Designing an antibody against an Ada metal-binding domain

The target is a bacterial Ada DNA repair metal-binding domain-containing protein: MSKAWRLVGADGNSYDSDRPGALGGHRRSRIYGRLDCRAALQAIARGGYVKNRVFFLNQTDARAAGYRPCAVCLPQDYARWKMQQDQAAASR

The starting antibody Fv, numbered sequentially along each chain: VH: EVQLVQSGAEVKKPGSSVKVSCKASGYTFTYYTMHWVRQAPGQGLEWIGEIDVLEDTPKYNQKFKDRATLTVDKSTSTAYMELSSLRSEDTAVYYCARLFFLIQNKVSNVWGQGTLVTVSS VL: DIQMTQSPSSVSASVGDRVTITCKASQSVILLLAWYQQKPGKSPKLLIYKLTGPQSGVPSRFSDSGSGTDFTLTISSLQPEDFATYFCQQLFSVPLTFGGGTKVEIK

The two are predicted to dock like this:
């Protein structure tokens, strides 16, 4: 079986997959979002994003790998993530 | 396999409305924007708008914003485009499309088969 | 809105000819430009997305050049199956506007 797609798994490590990724992420900022996010595509076109671009099978893997949702293209997921982060900070 | 299947051709009178459906299969419907494009006979392509399926939030070409309505039904993976106050110049083939996403520097672009809407008195 | 000016509007050419189609954007779209082929009665088919290059299965006779505002699609040796209408589309900002199209007719 050909494994043509390099993805990042829940443990944060790269692996080869027989399925394409559904989400894109930025390795340094730890933000994930839609593959068709226009802001991300503009950044890729300017050459400032390409070397840090990673791909995830799903949101579960991206979240487990320590990435947070993009506030622009996944605003509801971002709001839920932010609320969870604020609650965790308040409990410390 | 990703497929977009549209509703059948329609004949309408001026002043009426039309609602075209687009059923998606073979992918996670809520993760991608759906686009609508039209083409008058013998003419070029015109972008009508897009809808963020997850957020149920449309953006319109200003030319159409007062007459076009883009909606989705997530439970049936179906997108809809409604155009009101029809005129003869709205006669066109209407397409839904999932226009672009990058998977490891590849683009996947899928179009529905098109729906002919004819507006005549 | 970004206007896409495509030329020529039509061309008649023979099998084996080189055909060049241009699109000019009213402002820079960087590399966010796509080329489509459309045959009569069919949906548009993506040929080239400038950012990533030609789509899988697109014959090597199709090539593109340009960036920013000026873009060119070239068919190096026209084949009978290449008669179609060709469009550019900018993907930089909504509305995601198309060029007016170029009808390629084979004699």
């Amino acid at each position: 079986m050909s494994k043509a797609w390099r993805l990042v798994g829940a443990d944060g490590n790269s692996y080869d997959s027989d399925r394409p990724g559904a989400l894109g992420g930025h390795r340094r900022s730890r933000i994930y979002g839609r593959l068709d996010c226009r802001a991300a595509l503009q950044a890729i076109a300017r050459g400032g994003y390409v070397k840090n671009r990673v791909f995830f099978l799903n949101q579960t893997d991206a979240r487990a790998a320590g990435y947070r949702p993009c506030a622009v293209c996944l605003p509801q997921d971002y709001a839920r993530w932010k609320m969870q982060q604020d609650q965790a900070a308040a409990s410390r | 396999e990703v497929q977009l299947v549209q509703s059948g051709a329609e004949v309408k009178k001026p002043g009426s409305s039309v609602k075209v459906s687009c059923k998606a299969s073979g992918y996670t419907f809520t993760y991608y924007t759906m686009h609508w494009v039209r083409q008058a006979p013998g003419q070029g392509l015109e972008w009508i708008g897009e809808i963020d399926v997850l957020e149920d939030t449309p953006k319109y070409n200003q030319k159409f914003k007062d007459r076009a309505t883009l909606t989705v039904d997530k439970s049936t993976s179906t997108a809809y485009m409604e155009l009101s106050s029809l005129r003869s110049e709205d006669t066109a083939v209407y397409y839904c499309a999932r226009l672009f996403f990058l998977i490891q520097n590849k683009v996947s672009n899928v179009w529905g088969q098109g729906t002919l809407v004819t507006v005549s008195s | 809105d970004i206007q896409m000016t495509q030329s020529p509007s039509s061309v008649s050419a023979s099998v084996g000819d080189r055909v060049t189609i241009t699109c000019k954007a009213s402002q820079s779209v960087i590399l966010l430009l796509a080329w489509y082929q459309q045959k009569p009665g069919k949906s548009p088919k993506l040929l080239i997305y400038k950012l990533t290059g030609p789509q899988s299965g697109v014959p090597s006779r199709f090539s593109d050049s340009g960036s920013g505002t000026d873009f060119t699609l070239t068919i190096s040796s026209l084949q009978p199956e290449d008669f179609a209408t060709y469009f550019c589309q900018q993907l930089f900002s909504v509305p995601l506007t198309f060029g007016g199209g170029t009808k390629v007719e084979i004699k």

All structures and binding outcomes here are computed predictions, not measurements.

What happens on changing heavy-chain tyrosine 31 to aspartate, where the backbone hydrogen-bonds to target Arg34?

Result: The design scores level with the start, which remains the running best. Asp31 keeps the bond, as expected of a contact made through the backbone.

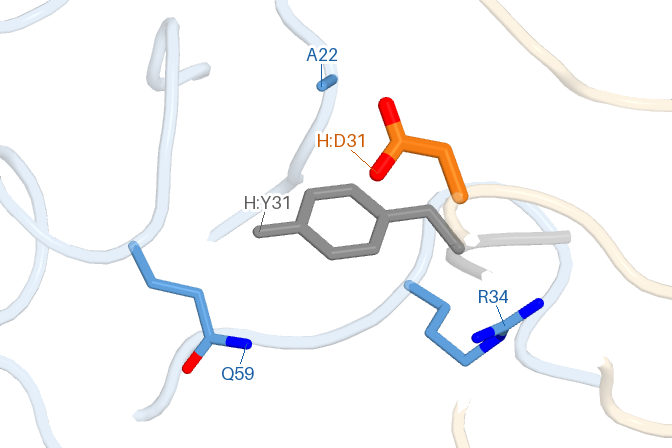
Heavy-chain tyrosine 31 (gray) to aspartate (orange), with target Ala22, Arg34 and Gln59 in blue. Each close-up shows one of several predicted models, with close polar atoms joined by dashes; the text follows the consensus of the predictions, so the two can differ.

What about heavy-chain phenylalanine 101 to leucine together with light-chain isoleucine 30 to tryptophan? The phenylalanine rests against target Leu35, the isoleucine against target Ala45 and Arg46.

Result: Predicted binding is about the same, and neither substitution is kept. Leu101 adds target Asp36 to its contacts while Trp30 loses target Ala45, so small effects may cancel.

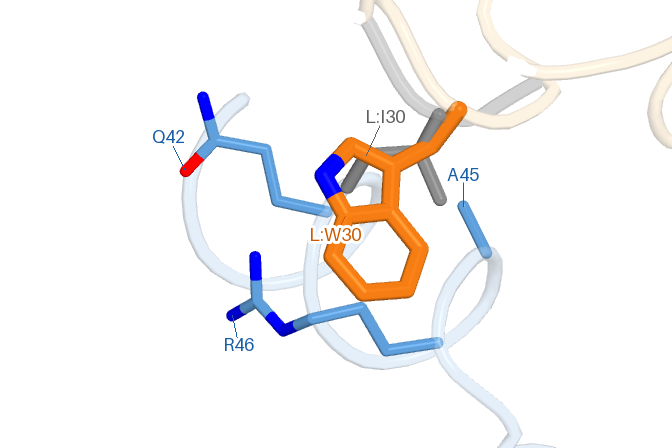
Light-chain isoleucine 30 to tryptophan, with target Gln42, Ala45 and Arg46.

Heavy-chain Glu55 lies against target Pro75 and Gln76, hydrogen-bonding to the latter. How does changing glutamate 55 to tyrosine fare?

Result: A predicted gain makes this the running best. Tyr55 extends the packing to target Leu74 and hydrogen-bonds to target Asp77 and the Gln76 backbone. An uncharged ring plausibly suits this partly hydrophobic patch better than a negative charge near an aspartate.

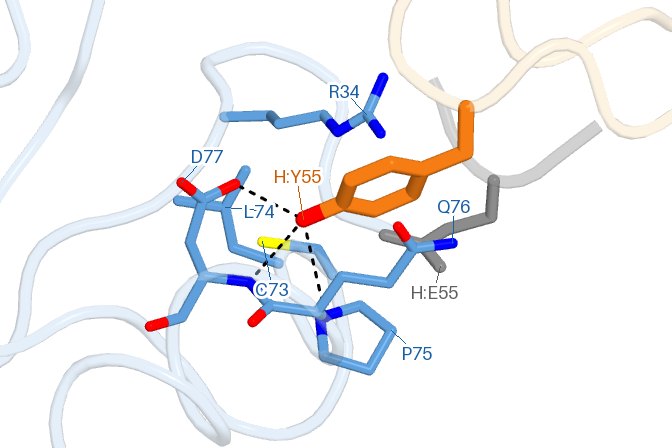
Heavy-chain glutamate 55 to tyrosine, with target Leu74, Pro75, Gln76 and Asp77.

Heavy-chain Gln104 touches target Phe55 and hydrogen-bonds to the backbone of target Arg6. What does changing glutamine 104 to lysine do?

Result: The design ties with the running best, and glutamine stays. Lysine instead meets target Trp5 and bonds to the backbone of target Ala4, apparently an even trade.

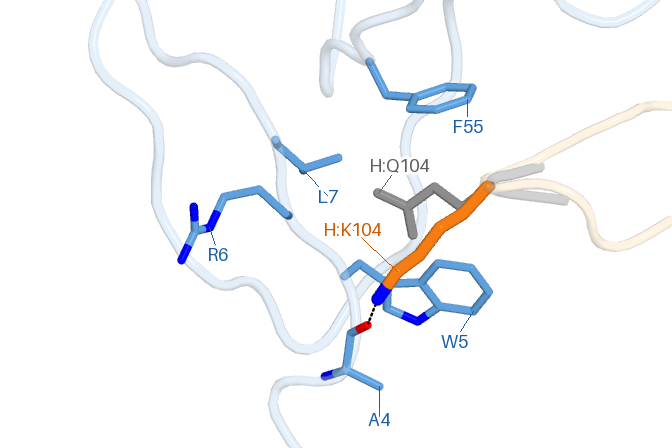
Heavy-chain glutamine 104 to lysine, with target Ala4, Trp5, Arg6 and Phe55.

What comes of two heavy-chain substitutions, leucine 54 to isoleucine and isoleucine 103 to arginine? Leu54 leans on target Arg34, while Ile103 only grazes target Phe55.

Result: There is no clear predicted change, and both are dropped. Each new residue repeats its predecessor's contact, suggesting that position 103 is too loosely engaged for a charge to matter.

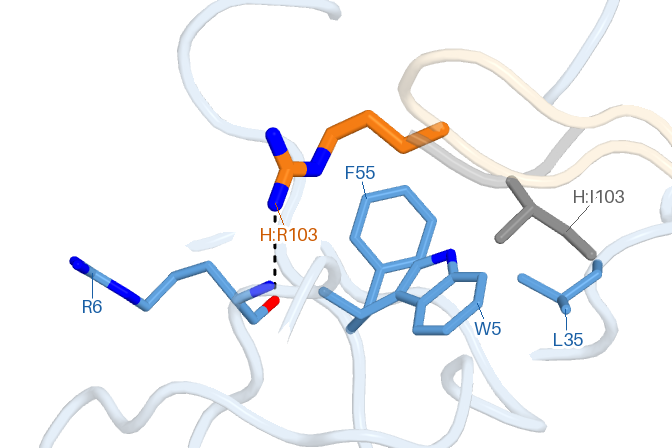
Heavy-chain isoleucine 103 to arginine, with target Trp5, Arg6, Leu35 and Phe55.

Heavy-chain Tyr55 covers target Leu74 through Gln76 and hydrogen-bonds to target Gln76 and Asp77. What follows from changing tyrosine 55 to leucine?

Result: The two designs score alike, so tyrosine remains. Leucine touches only target Pro75 and makes no hydrogen bonds. The earlier predicted gain may therefore owe more to removing glutamate than to tyrosine's particular contacts.

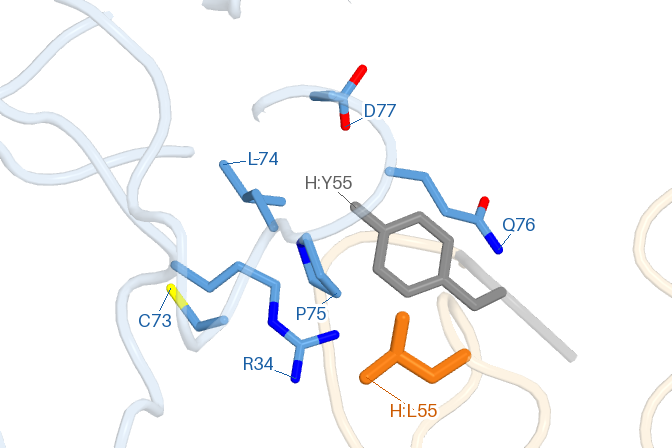
Heavy-chain tyrosine 55 to leucine, with target Leu74, Pro75, Gln76 and Asp77.

In the running best, heavy-chain Phe101 only brushes target Leu35. How does changing phenylalanine 101 to valine compare?

Result: This design scores above the running best and replaces it. Val101 settles against target Leu35, so a compact, branched side chain may fit this loop better than a ring. Leucine brought no predicted gain here, but it came with another substitution in an earlier design.

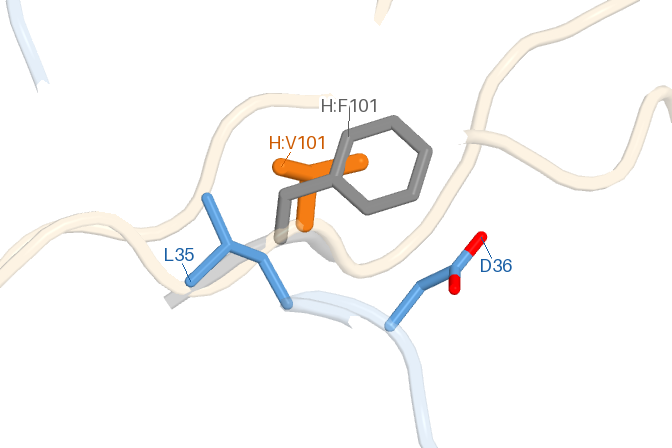
Heavy-chain phenylalanine 101 to valine, with target Leu35 and Asp36.

Light-chain Leu31 sits against target Ala45. Does changing leucine 31 to isoleucine matter?

Result: Predicted binding holds steady, and leucine stays. Isoleucine meets the same alanine, which seems to accept either hydrophobic shape.

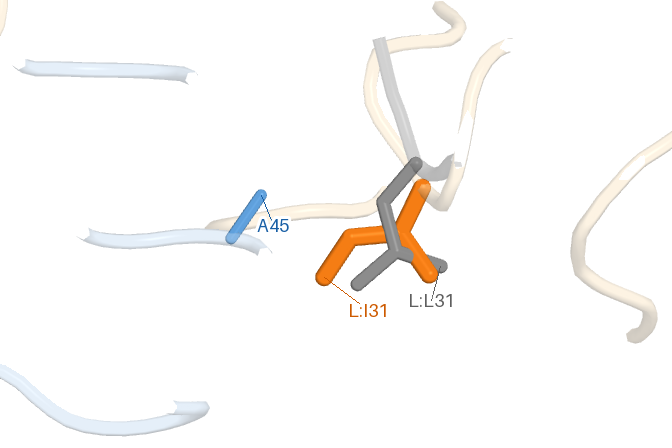
Light-chain leucine 31 to isoleucine, with target Ala45.

Light-chain Phe92 contacts target Gln42 through packing and a backbone hydrogen bond. What about changing phenylalanine 92 to tyrosine?

Result: It is an equivalent predicted binder and is set aside. Both interactions survive, probably because neither the ring nor the backbone changes.

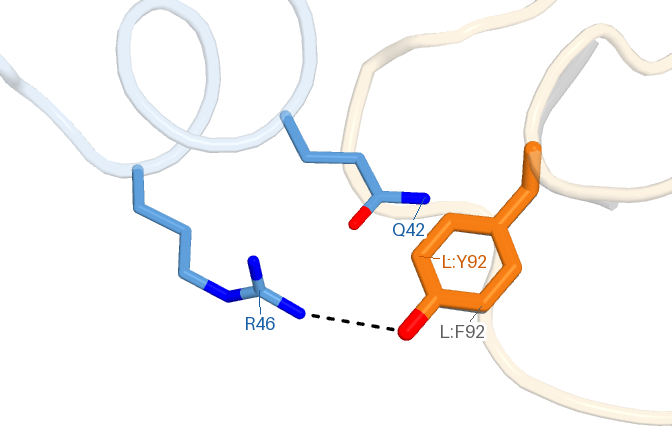
Light-chain phenylalanine 92 to tyrosine, with target Gln42 and Arg46.

Heavy-chain Asp52 forms a salt bridge with target Arg34. What is the effect of changing aspartate 52 to serine?

Result: The design matches the running best, which keeps aspartate. Ser52 and heavy-chain Thr33 both hydrogen-bond to the arginine, perhaps compensating for the lost charge pair.

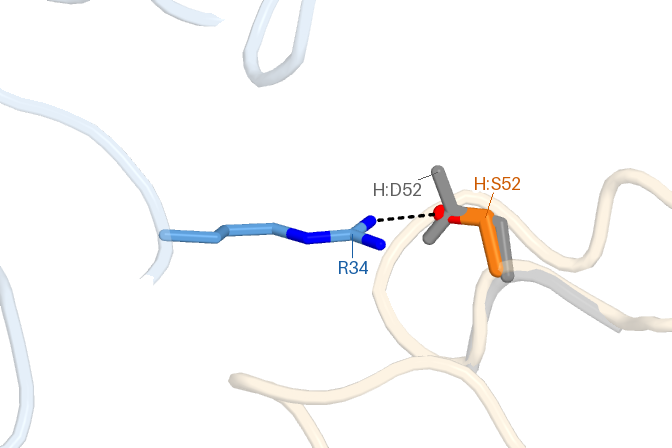
Heavy-chain aspartate 52 to serine, with target Arg34.

Light-chain Tyr49, in the framework, just reaches target Leu41. What does changing tyrosine 49 to phenylalanine bring?

Result: Neither a gain nor a loss is predicted, and tyrosine stays. Phe49 has no stable target contact, consistent with a peripheral role, although light-chain Leu96 now meets target Arg38.

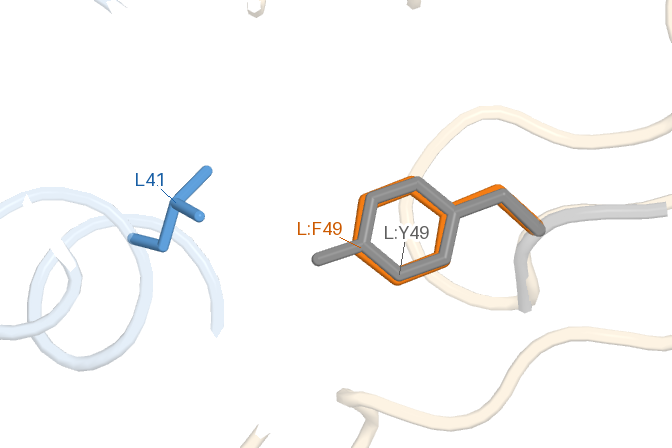
Light-chain tyrosine 49 to phenylalanine, with target Leu41.

Light-chain Leu51 rests on Ile44 and Ala45 in a target helix. How does changing leucine 51 to isoleucine turn out?

Result: It scores about even and is not adopted. Isoleucine retains only the alanine contact, suggesting some latitude in the fit.

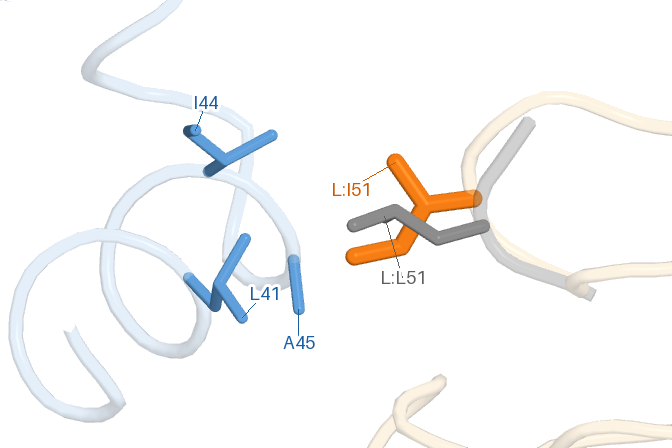
Light-chain leucine 51 to isoleucine, with target Leu41, Ile44 and Ala45.

What if heavy-chain tyrosine 31 to aspartate is combined with light-chain tyrosine 49 to phenylalanine? Tyr31 now lies against target Ala22 and Gln59, while Tyr49 skims target Leu41.

Result: The pair gives a better predicted binder, and both enter the running best. Asp31 only grazes target Ala22, Arg34 and Asp36, and Phe49 has no lasting contact. Elsewhere, heavy-chain Tyr32 gains packing with target Asp36 and light-chain Leu96 with target Arg38, so the benefit may be indirect. Each substitution was neutral when tried alone, and the contacts do not clearly explain the difference.

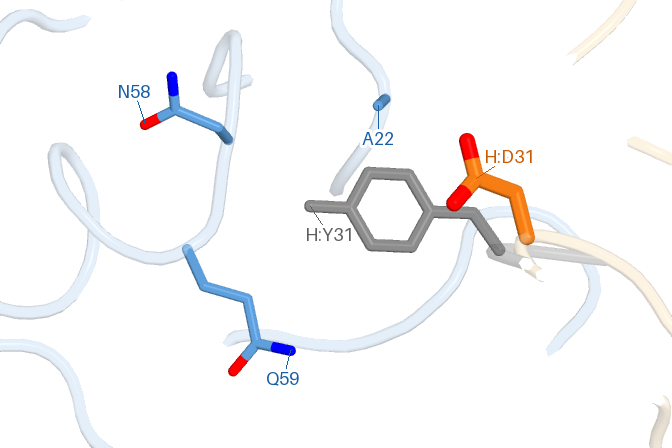
Heavy-chain tyrosine 31 to aspartate, with target Ala22, Asn58 and Gln59.

With light-chain Leu51 still against target Ile44 and Ala45, what happens on changing leucine 51 to glutamate?

Result: The prediction hardly moves, and leucine is retained. Glutamate keeps both contacts and hydrogen-bonds to the backbone of target Ala45, which may offset the cost of placing a charge beside hydrophobic residues.

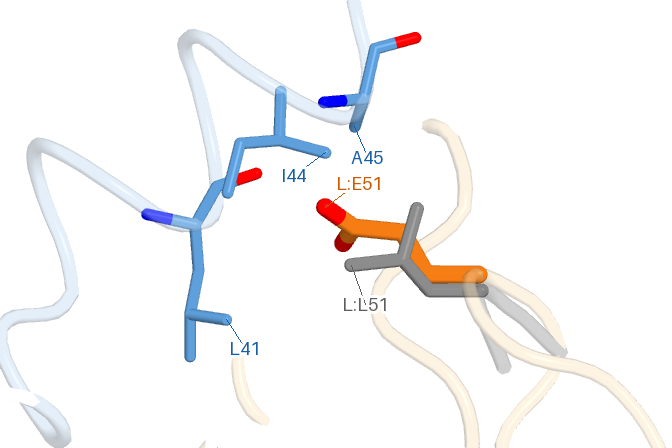
Light-chain leucine 51 to glutamate, with target Leu41, Ile44 and Ala45.

How does heavy-chain threonine 30 to glutamine fare alongside light-chain leucine 96 to aspartate? The threonine lightly touches target Arg34, and the leucine lies against target Arg38.

Result: The design scores on a par with the running best, so neither carries forward. Gln30 remains marginal, while Asp96 forms a salt bridge with target Arg38, which is no longer close to the positive heavy-chain Lys59. The cost of stripping water from aspartate may cancel these electrostatic benefits.

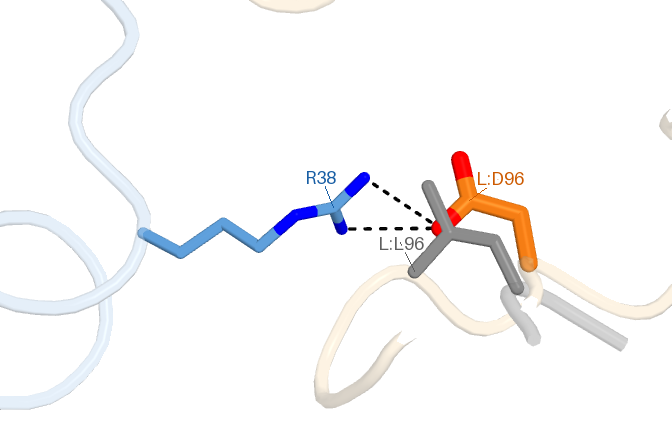
Light-chain leucine 96 to aspartate, with target Arg38.

What do light-chain leucine 31 to isoleucine and phenylalanine 92 to tyrosine do together? The existing residues contact target Ala45 and Gln42, respectively.

Result: Predicted binding is essentially unchanged, and the pair is left out. Those contacts persist and Tyr92 adds a hydrogen bond to target Arg46, which may be worth little in competition with water.

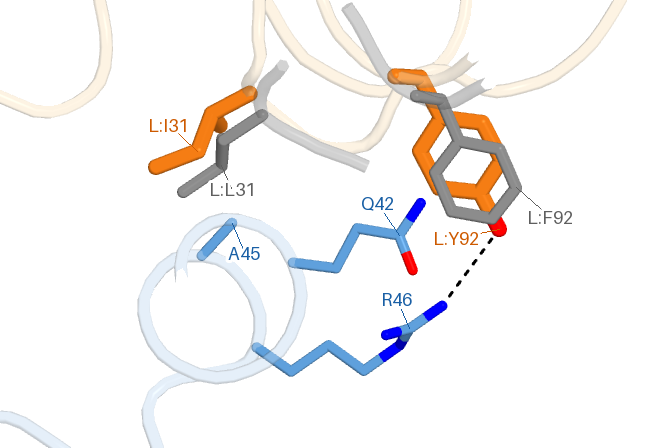
Light-chain leucine 31 to isoleucine and phenylalanine 92 to tyrosine, with target Gln42, Ala45 and Arg46.

Heavy-chain Leu54 now makes only glancing contact with target Arg34, Leu74 and Asp77. What about changing leucine 54 to tyrosine?

Result: The designs score similarly, and leucine stays. Tyr54 hydrogen-bonds to target Gln59 and Asp77 and rests on target Leu74, but heavy-chain Tyr32 loses target Asp36, possibly offsetting the additions.

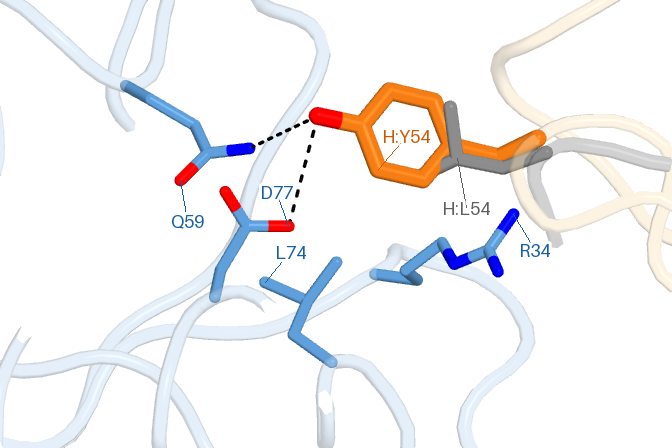
Heavy-chain leucine 54 to tyrosine, with target Arg34, Gln59, Leu74 and Asp77.

How does light-chain leucine 51 to isoleucine behave in the current running best, where the leucine touches target Ile44 and Ala45?

Result: It is again a comparable predicted binder and is not kept. This time isoleucine holds both contacts, further suggesting a tolerant position.

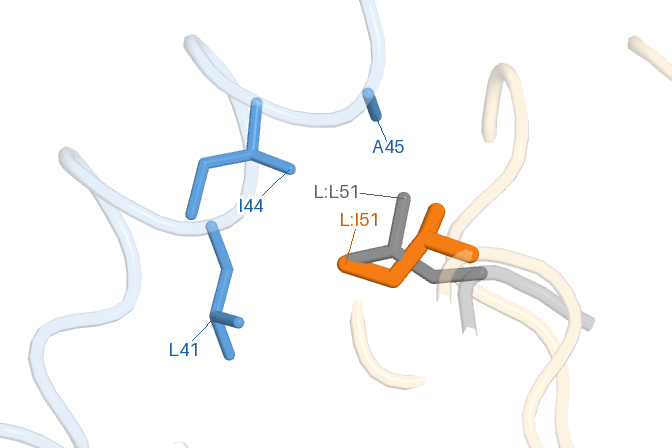
Light-chain leucine 51 to isoleucine, beside target Leu41, Ile44 and Ala45.

The best design overall carries heavy-chain Asp31, Tyr55 and Val101 with light-chain Phe49. It scores far above the start, though its interface is predicted with only moderate confidence.

Its sequence is: VH: EVQLVQSGAEVKKPGSSVKVSCKASGYTFTDYTMHWVRQAPGQGLEWIGEIDVLYDTPKYNQKFKDRATLTVDKSTSTAYMELSSLRSEDTAVYYCARLFVLIQNKVSNVWGQGTLVTVSS VL: DIQMTQSPSSVSASVGDRVTITCKASQSVILLLAWYQQKPGKSPKLLIFKLTGPQSGVPSRFSDSGSGTDFTLTISSLQPEDFATYFCQQLFSVPLTFGGGTKVEIK

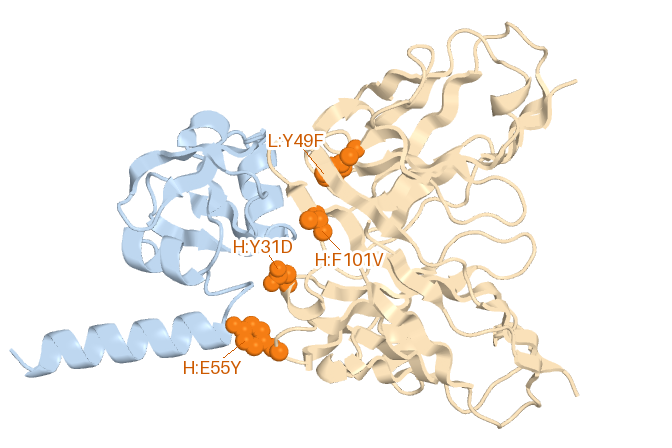
The final complex, with the target pale blue, the binder pale orange and side chains that differ from the start as orange spheres.

The predictions favor a heavy chain that fits closely around the target's Arg34 to Asp36 loop. Compact, hydrophobic Val101 sits against target Leu35, while heavy-chain Thr33 and Leu102 supply backbone hydrogen bonds. Heavy-chain Glu50 and Asp52 pair with target Arg38 and Arg34, although serine also serves at 52. Heavy-chain position 55 favors an uncharged side chain, tyrosine or leucine, near target Pro75, and position 104 accepts glutamine or lysine near target Trp5.

On the light chain, hydrophobic residues at 30, 31, 32, 51 and 92 cover the target helix from Leu41 to Arg46, with room for variation wherever it was tried. Heavy-chain Asp31 and light-chain Phe49 are favored together despite little direct contact. The predictions argue against glutamate at heavy-chain 55 and bulky phenylalanine at heavy-chain 101, and against assuming that an extra hydrogen bond or salt bridge makes a better predicted binder.